Nanobody changes against the EH domain of Kluyveromyces lactis PAN1

The target is the EH domain of the actin cytoskeleton-regulatory complex protein PAN1 from Kluyveromyces lactis.

Target sequence: DQAKFEKLFRSVVTPGSNTITGDQCRNILVKSGLQPHQLAKIWTLSDTNKAGVLLFPEFALAMYLVNSVLQGDSIPYELDSRTKAEVSSF

Starting nanobody, numbered sequentially along the chain: EVQLVESGGGVVQPGGSLRLSCAASGFTSSSYDMYWYRQAAGIERELIATITSDGSTYYVDSVKGRFTISRDNSENTMYLQMNSLRAEDTGLYYCARAGPGSFEPDYWGQGTLVTVSS

The predicted pose of the binder on its target:
Amino acid sequence: DQAKFEKLFRSVVTPGSNTITGDQCRNILVKSGLQPHQLAKIWTLSDTNKAGVLLFPEFALAMYLVNSVLQGDSIPYELDSRTKAEVSSF
Amino acid sequence: EVQLVESGGGVVQPGGSLRLSCAASGFTSSSYDMYWYRQAAGIERELIATITSDGSTYYVDSVKGRFTISRDNSENTMYLQMNSLRAEDTGLYYCARAGPGSFEPDYWGQGTLVTVSS
């Protein structure tokens, strides 16, 4: 899972960059079948550093949330403190 | 001023075809991801098709294989070709521009009505 997400991340980000922009991420995530308002909520949750771009751990979180919603779960209002700390520590 | 104007809606029998147009002004359509949304009576608008600035396309399952989104950059116009129309395709169709760095639209057209009925 992580290796698959890392390969996808590397395929989309600008060579040499460690971050994915909102426009780059939209190109991936619109293909999920989720509506844009759902993806926007997932993006906001995943951007734990509020940087306007995602580092790989934040991108992996976004992919996890997309897959969770596709399996029938709801988008959480907020991340729990442990998840937020783990993702943002990178 | 950014404007999006849809046209091409109408009444069509099941199995028929329509082509919708979205004329953009105030911005270069090819520089943005653009959307088509559909709204049936009594429900929220739903995204049905996307064309990205690099020309990639995406469709929701309910229209995949029947609808084609495209863009004519010389006319600053986006299109939705709708084939094999079904009664459930009836609704208001909106084009929209994806906000820069965002997933959600920042500008919408006024909508064009498509009615599929025998």

Every structure and binding outcome here is a prediction, with no experimental measurement behind it.

Round 1 makes G101N in the binder's CDR3, and the binder is predicted to end up binding better. Gly101 offers only a backbone hydrogen bond to the target's Asp23. Asn101 keeps that bond, adds hydrogen bonds to the backbone of the target's Gly22 and Asp23, and rests against Gly22. A short amide suits exposed backbone at the start of a helix, which may explain the gain in this setting. The variant becomes the working design.

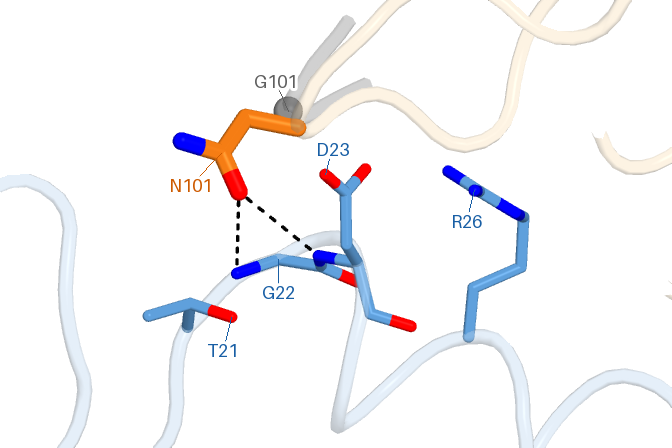
G101N beside the target's Thr21, Gly22, Asp23 and Arg26, with the old side chain in gray, the new one in orange and target residues in blue. Dashes in these pictures mark polar contacts in a single prediction; the description keeps to bonds found in a majority of the models.

Round 2 tries A98P, also in CDR3, and the variant's predicted affinity rises above that of the working design. Alanine and proline both lie against the target's Arg26, so the contacts do not explain the difference. Proline restricts the backbone and might help shape the loop as it stands at this stage. Pro98 is carried forward.

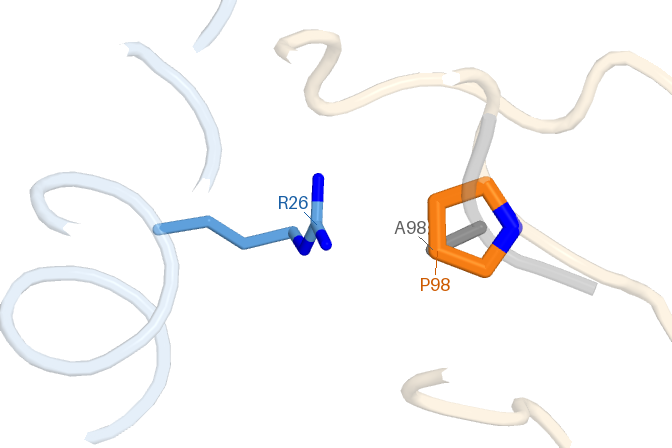
A98P with the target's Arg26.

Round 3 combines changes in CDR1 and CDR3, D33W/G99P. Relative to the working design, the pair slightly strengthens the modelled association. The binder's Asp33 has a salt bridge to the target's Arg26, which Trp33 trades for broad packing along Arg26, Asn27 and Val30 of the same helix. Gly99 only grazes the target's Asp23 and Arg26, whereas Pro99 makes a backbone hydrogen bond to Arg26. Elsewhere, the binder's Pro98 eases off Arg26 and its Phe103 leaves the target's Cys25. Both changes are kept, though neither can be credited alone.

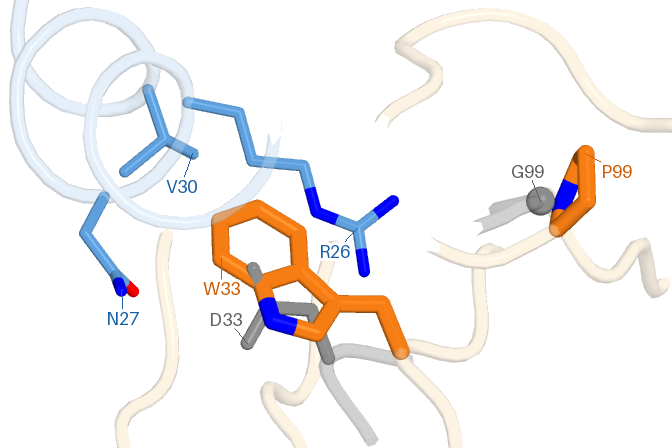
D33W/G99P with the target's Arg26, Asn27 and Val30.

In round 4, the N101L variant's predicted grip on the target is far looser than before. Leucine is close to asparagine in size, but its side chain cannot form hydrogen bonds. Leu101 merely leans on the target's Asp23, the bonds to Gly22 and Asp23 are gone, and the binder's Pro99 loses its bond to Arg26. A greasy group seems a poor match for this polar helix end, and Asn101 stays.

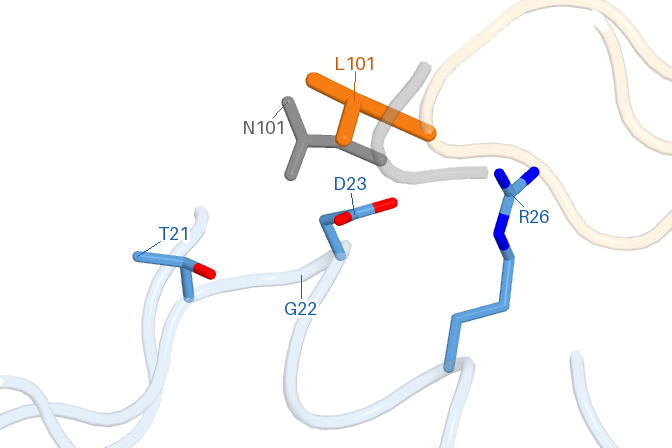
N101L with the target's Thr21, Gly22, Asp23 and Arg26.

Once N101Y is introduced in round 5, the computed interaction weakens sharply. Tyr101 also touches the target's Asp23 while giving up all of asparagine's hydrogen bonds, including the one made through the binder's own backbone. The ring probably needs more room than the loop can give it while staying close to the helix. The change is dropped.

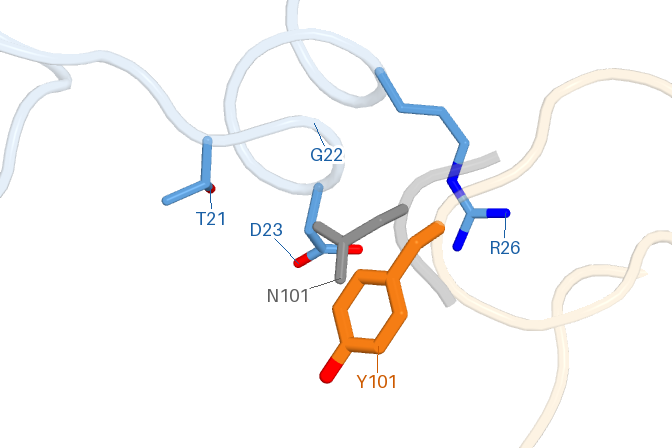
N101Y with the target's Thr21, Gly22, Asp23 and Arg26.

As for W33Y in round 6, the binder is expected to bind slightly worse. Tyr33 still covers the target's Arg26 and Val30, and it hydrogen bonds to Asn27 where tryptophan packs against it. The binder's Tyr37 and Thr50 also come to touch the target's Pro36 and Val30, respectively. The smaller ring appears to replace most of what the indole provides, but the working design keeps Trp33.

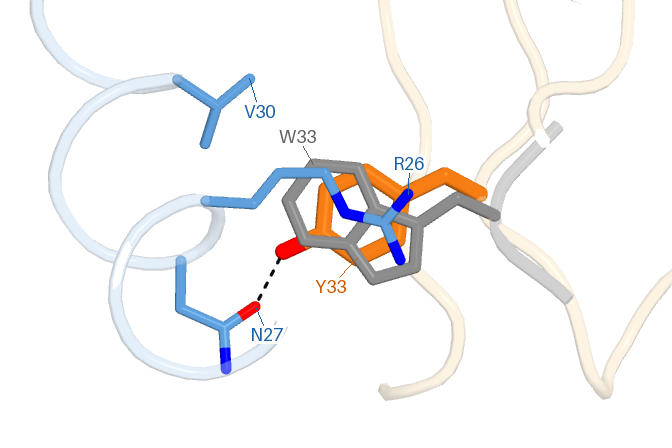
W33Y with the target's Arg26, Asn27 and Val30.

Round 7 restores the original alanine with P98A, and predicted affinity stays about level with the working design. Either residue only brushes the target's Arg26, and the binder's Phe103 regains contact with the target's Cys25. The advantage proline shows in round 2 is no longer evident, perhaps because the neighbouring Pro99 now stiffens the loop. With nothing gained, Pro98 remains.

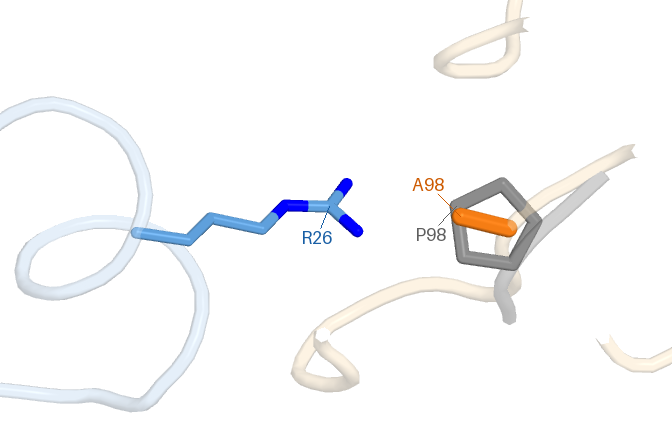
P98A with the target's Arg26.

Round 8 tests W33V, which weakens the modelled association relative to the working design. Val33 reaches only the target's Arg26, where tryptophan also spans Asn27 and Val30. The binder's Tyr37, Thr50 and Thr52 pick up contacts with the target's Pro36, Val30 and Asn27, respectively, while its Glu104 loses Pro36. These scattered gains apparently cannot replace a broad ring lying along the helix, and valine is set aside.

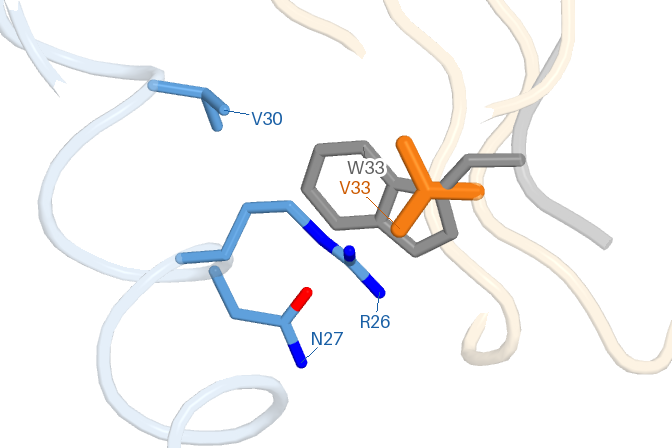
W33V with the target's Arg26, Asn27 and Val30.

In round 9, the W33E/P98M variant's computed hold on the target is much looser than before. Glu33 forms a salt bridge with the target's Arg26 and Met98 lies against the same arginine, but tryptophan's packing is lost, as is the hydrogen bond from the binder's Pro99. The binder's Phe103 gains the target's Cys25 and loses Leu29 and Pro36, suggesting a shifted CDR3. The damage cannot be assigned to either change alone, and neither is kept.

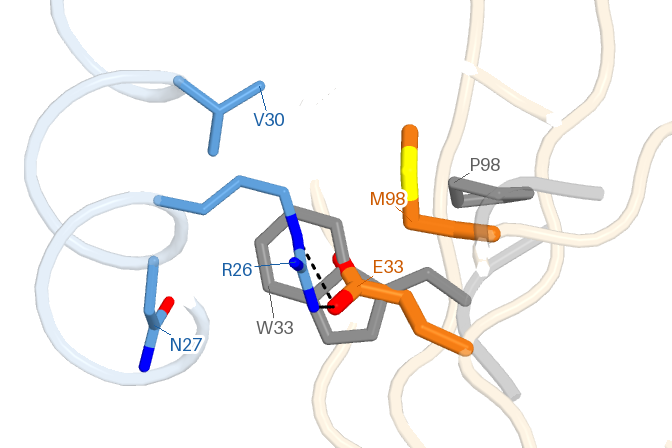
W33E/P98M with the target's Arg26, Asn27 and Val30.

Once round 10 introduces E104F in CDR3, the predicted interaction weakens greatly. Glu104 sits against the target's Pro36, His37 and Ala40. The phenylalanine variant cannot be placed reliably on the target, so there are no new contacts to interpret. A rigid ring may be too bulky for this spot, but that is a guess. Glu104 is retained.

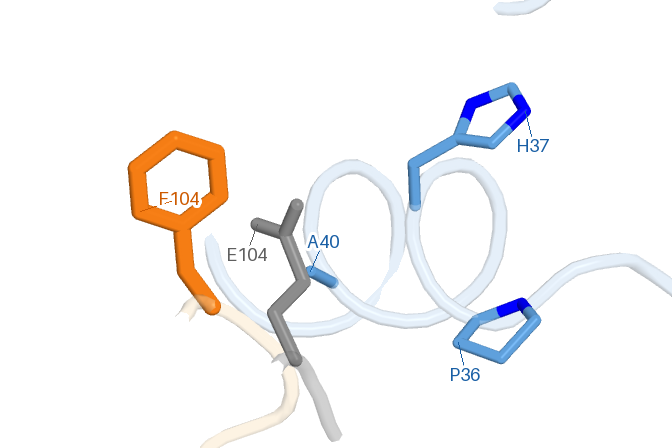
E104F with the target's Pro36, His37 and Ala40.

As for N101G, a reversion tried in round 11, the binder is predicted to bind about as well as before. Gly101 loses asparagine's side-chain contacts but keeps the backbone hydrogen bond to the target's Asp23, which leucine and tyrosine both lose. Preserving that close approach may now matter more than the amide's extra bonds, so the gain in round 1 seems to depend on the surrounding sequence. Asn101 stays in the working design.

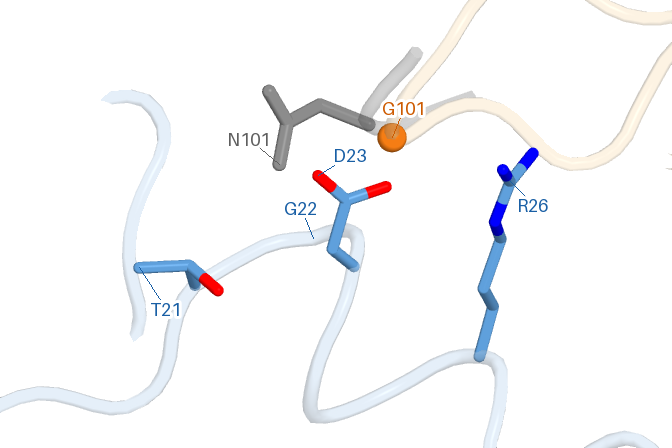
N101G with the target's Thr21, Gly22, Asp23 and Arg26.

In round 12, the W33Q variant's predicted affinity sinks far below that of the working design. Gln33 touches the target's Arg26 and Val30 but not Asn27. The binder's Thr50 gains contact with Val30, while its Phe103 and Glu104 both come away from the target's Pro36. Glutamine fares worse than tyrosine or valine, which suggests that reaching the helix is not enough and that a flat, largely nonpolar face serves best. The change is discarded.

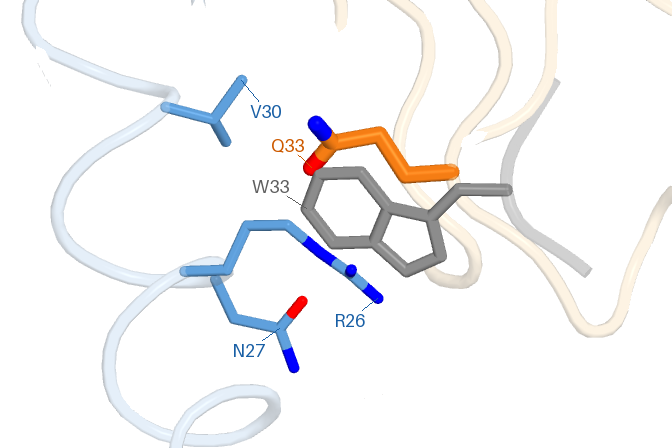
W33Q with the target's Arg26, Asn27 and Val30.

Round 13 makes F103V in CDR3, and relative to the working design it greatly weakens the computed association. Phe103 fits between target helices, among Arg26, Leu29, Pro36, Leu39, Ala40 and Trp43. Val103 keeps Arg26, Pro36 and Ala40 but falls short of Leu29, Leu39 and Trp43, probably leaving a hydrophobic pocket unfilled. The binder's Asn101 also loses its hold on the target's Gly22 and its backbone bond to Asp23, as though the ring anchors the nearby loop. Phe103 is kept.

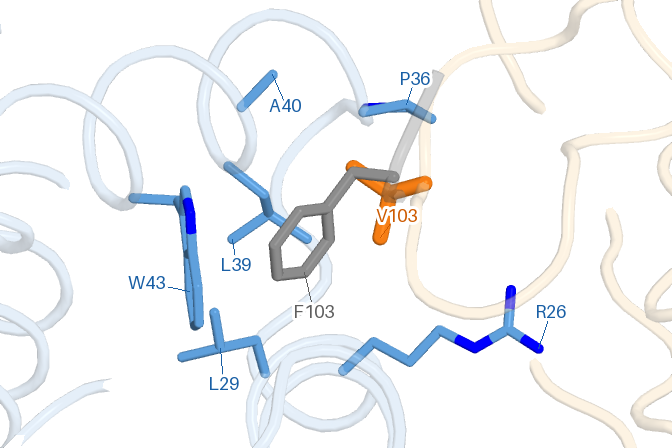
F103V with the target's Arg26, Leu29, Pro36, Leu39, Ala40 and Trp43.

In round 14, the P99W variant's modelled grip is far looser than before. Pro99 makes a backbone hydrogen bond to the target's Arg26, and with tryptophan in its place no trustworthy arrangement of the complex emerges. Contacts therefore cannot explain the result, although swapping a compact, constrained residue for a very large one could well distort CDR3. Pro99 remains.

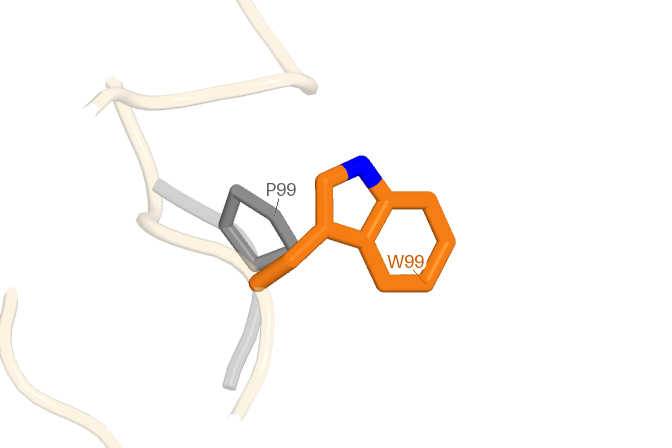
P99W, with no target residue near enough to be drawn.

Once P98Q is introduced in round 15, the predicted interaction weakens. Gln98 presses on the target's Arg26, which proline only skims, and the binder's Phe103 picks up the target's Cys25. However, the binder's Pro99 loses its bond to Arg26, and its Tyr35 and Tyr58 part from the target's Pro36 and Lys31, respectively. The Pro99 bond is also missing in the variant with Met98, so a long side chain here may crowd the arginine. Pro98 stays.

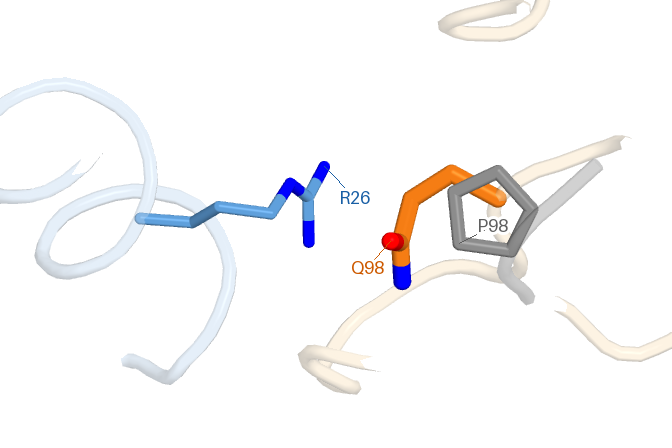
P98Q with the target's Arg26.

As for T50I, a CDR2 change in round 16, the binder is expected to bind far worse. Thr50 hardly reaches the target's Val30, whereas Ile50 sits against it, and the binder's Tyr58 gains a hydrogen bond to the target's Asn27. Both additions look favorable, so the contacts do not account for the loss. The working design keeps Thr50.

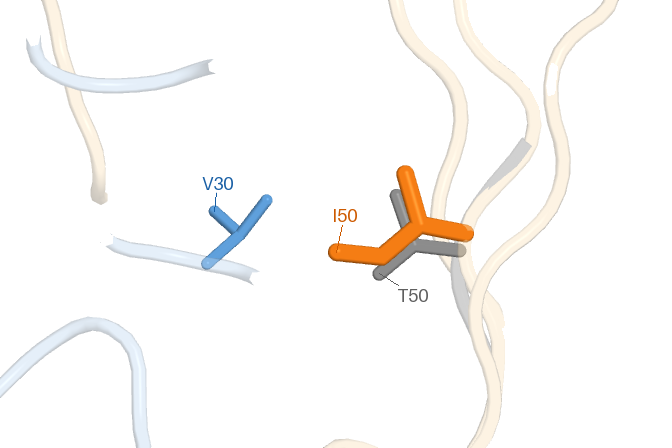
T50I with the target's Val30.

Round 17 tries S102Q in CDR3, and the variant's computed affinity rises above that of the working design. Serine and glutamine make the same backbone hydrogen bond to the target's Arg26, and no new contact explains the gain. Glutamine might better support the loop's bound shape. Gln102 is carried forward.

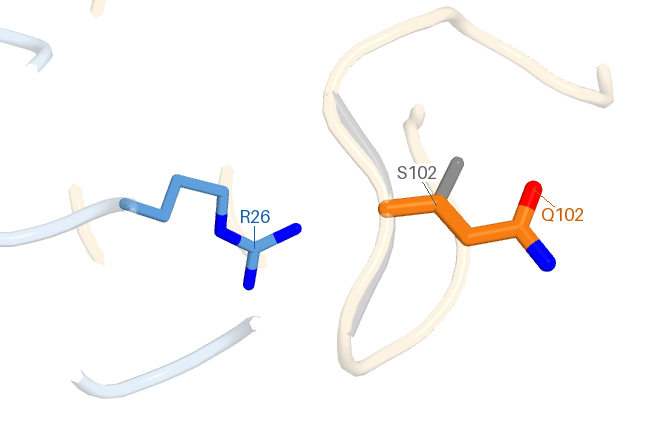
S102Q with the target's Arg26.

Round 18 makes E104A, which leaves the modelled association about the same as in the working design. Glu104 lies against the target's Pro36, His37 and Ala40, while Ala104 only grazes Pro36 and Ala40, and the binder's Phe103 gains the target's Cys25. Glutamate's charge and packing thus appear dispensable, even though phenylalanine fares badly here. Glu104 is left in place.

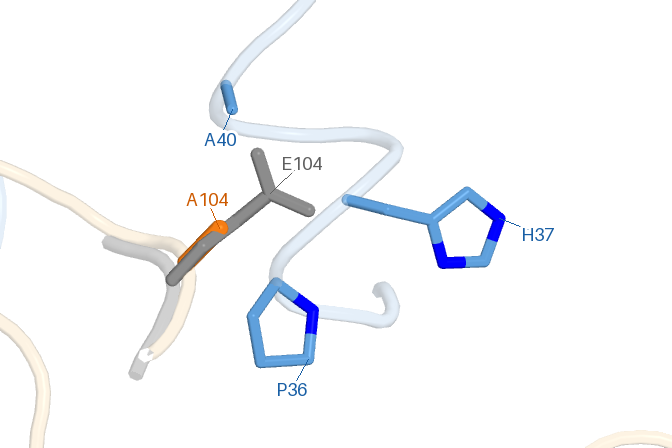
E104A with the target's Pro36, His37 and Ala40.

The best design overall is the working design from round 17, which carries D33W/A98P/G99P/G101N/S102Q. It is predicted to bind far better than the starting nanobody, and its interface is modelled with confidence.

Final nanobody: EVQLVESGGGVVQPGGSLRLSCAASGFTSSSYWMYWYRQAAGIERELIATITSDGSTYYVDSVKGRFTISRDNSENTMYLQMNSLRAEDTGLYYCARPPPNQFEPDYWGQGTLVTVSS

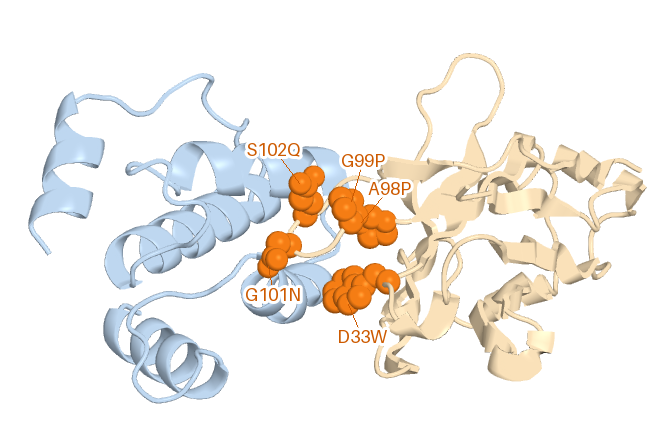
The whole final complex, with the target in pale blue, the binder in pale orange and the side chains that differ from the start as orange spheres.

Against this target, the predictions favor a binder with two aromatic anchors. Phe103 fills the pocket lined by the target's Leu29, Leu39 and Trp43, where valine seems too small. At position 33, a broad ring covers the target's Arg26, Asn27 and Val30, with tryptophan slightly ahead of tyrosine and valine and glutamine further behind. Around these, the binder's Tyr35 and Leu47 meet the target's Pro36, Leu47 makes a backbone bond to Gln35, and the binder's Tyr58 covers the target's Val30 and Lys31, though none of these positions is varied.

In CDR3, the predictions favor keeping the backbone bonds from binder positions 99 and 102 to the target's Arg26, and from position 101 to the target's Asp23. The preferred residues are proline at 99, proline or alanine beside it at 98, asparagine or glycine at 101, glutamine at 102, and glutamate or alanine at 104. The predictions argue against long side chains at 98, tryptophan at 99, leucine or tyrosine at 101, phenylalanine at 104 and, in CDR2, isoleucine at 50.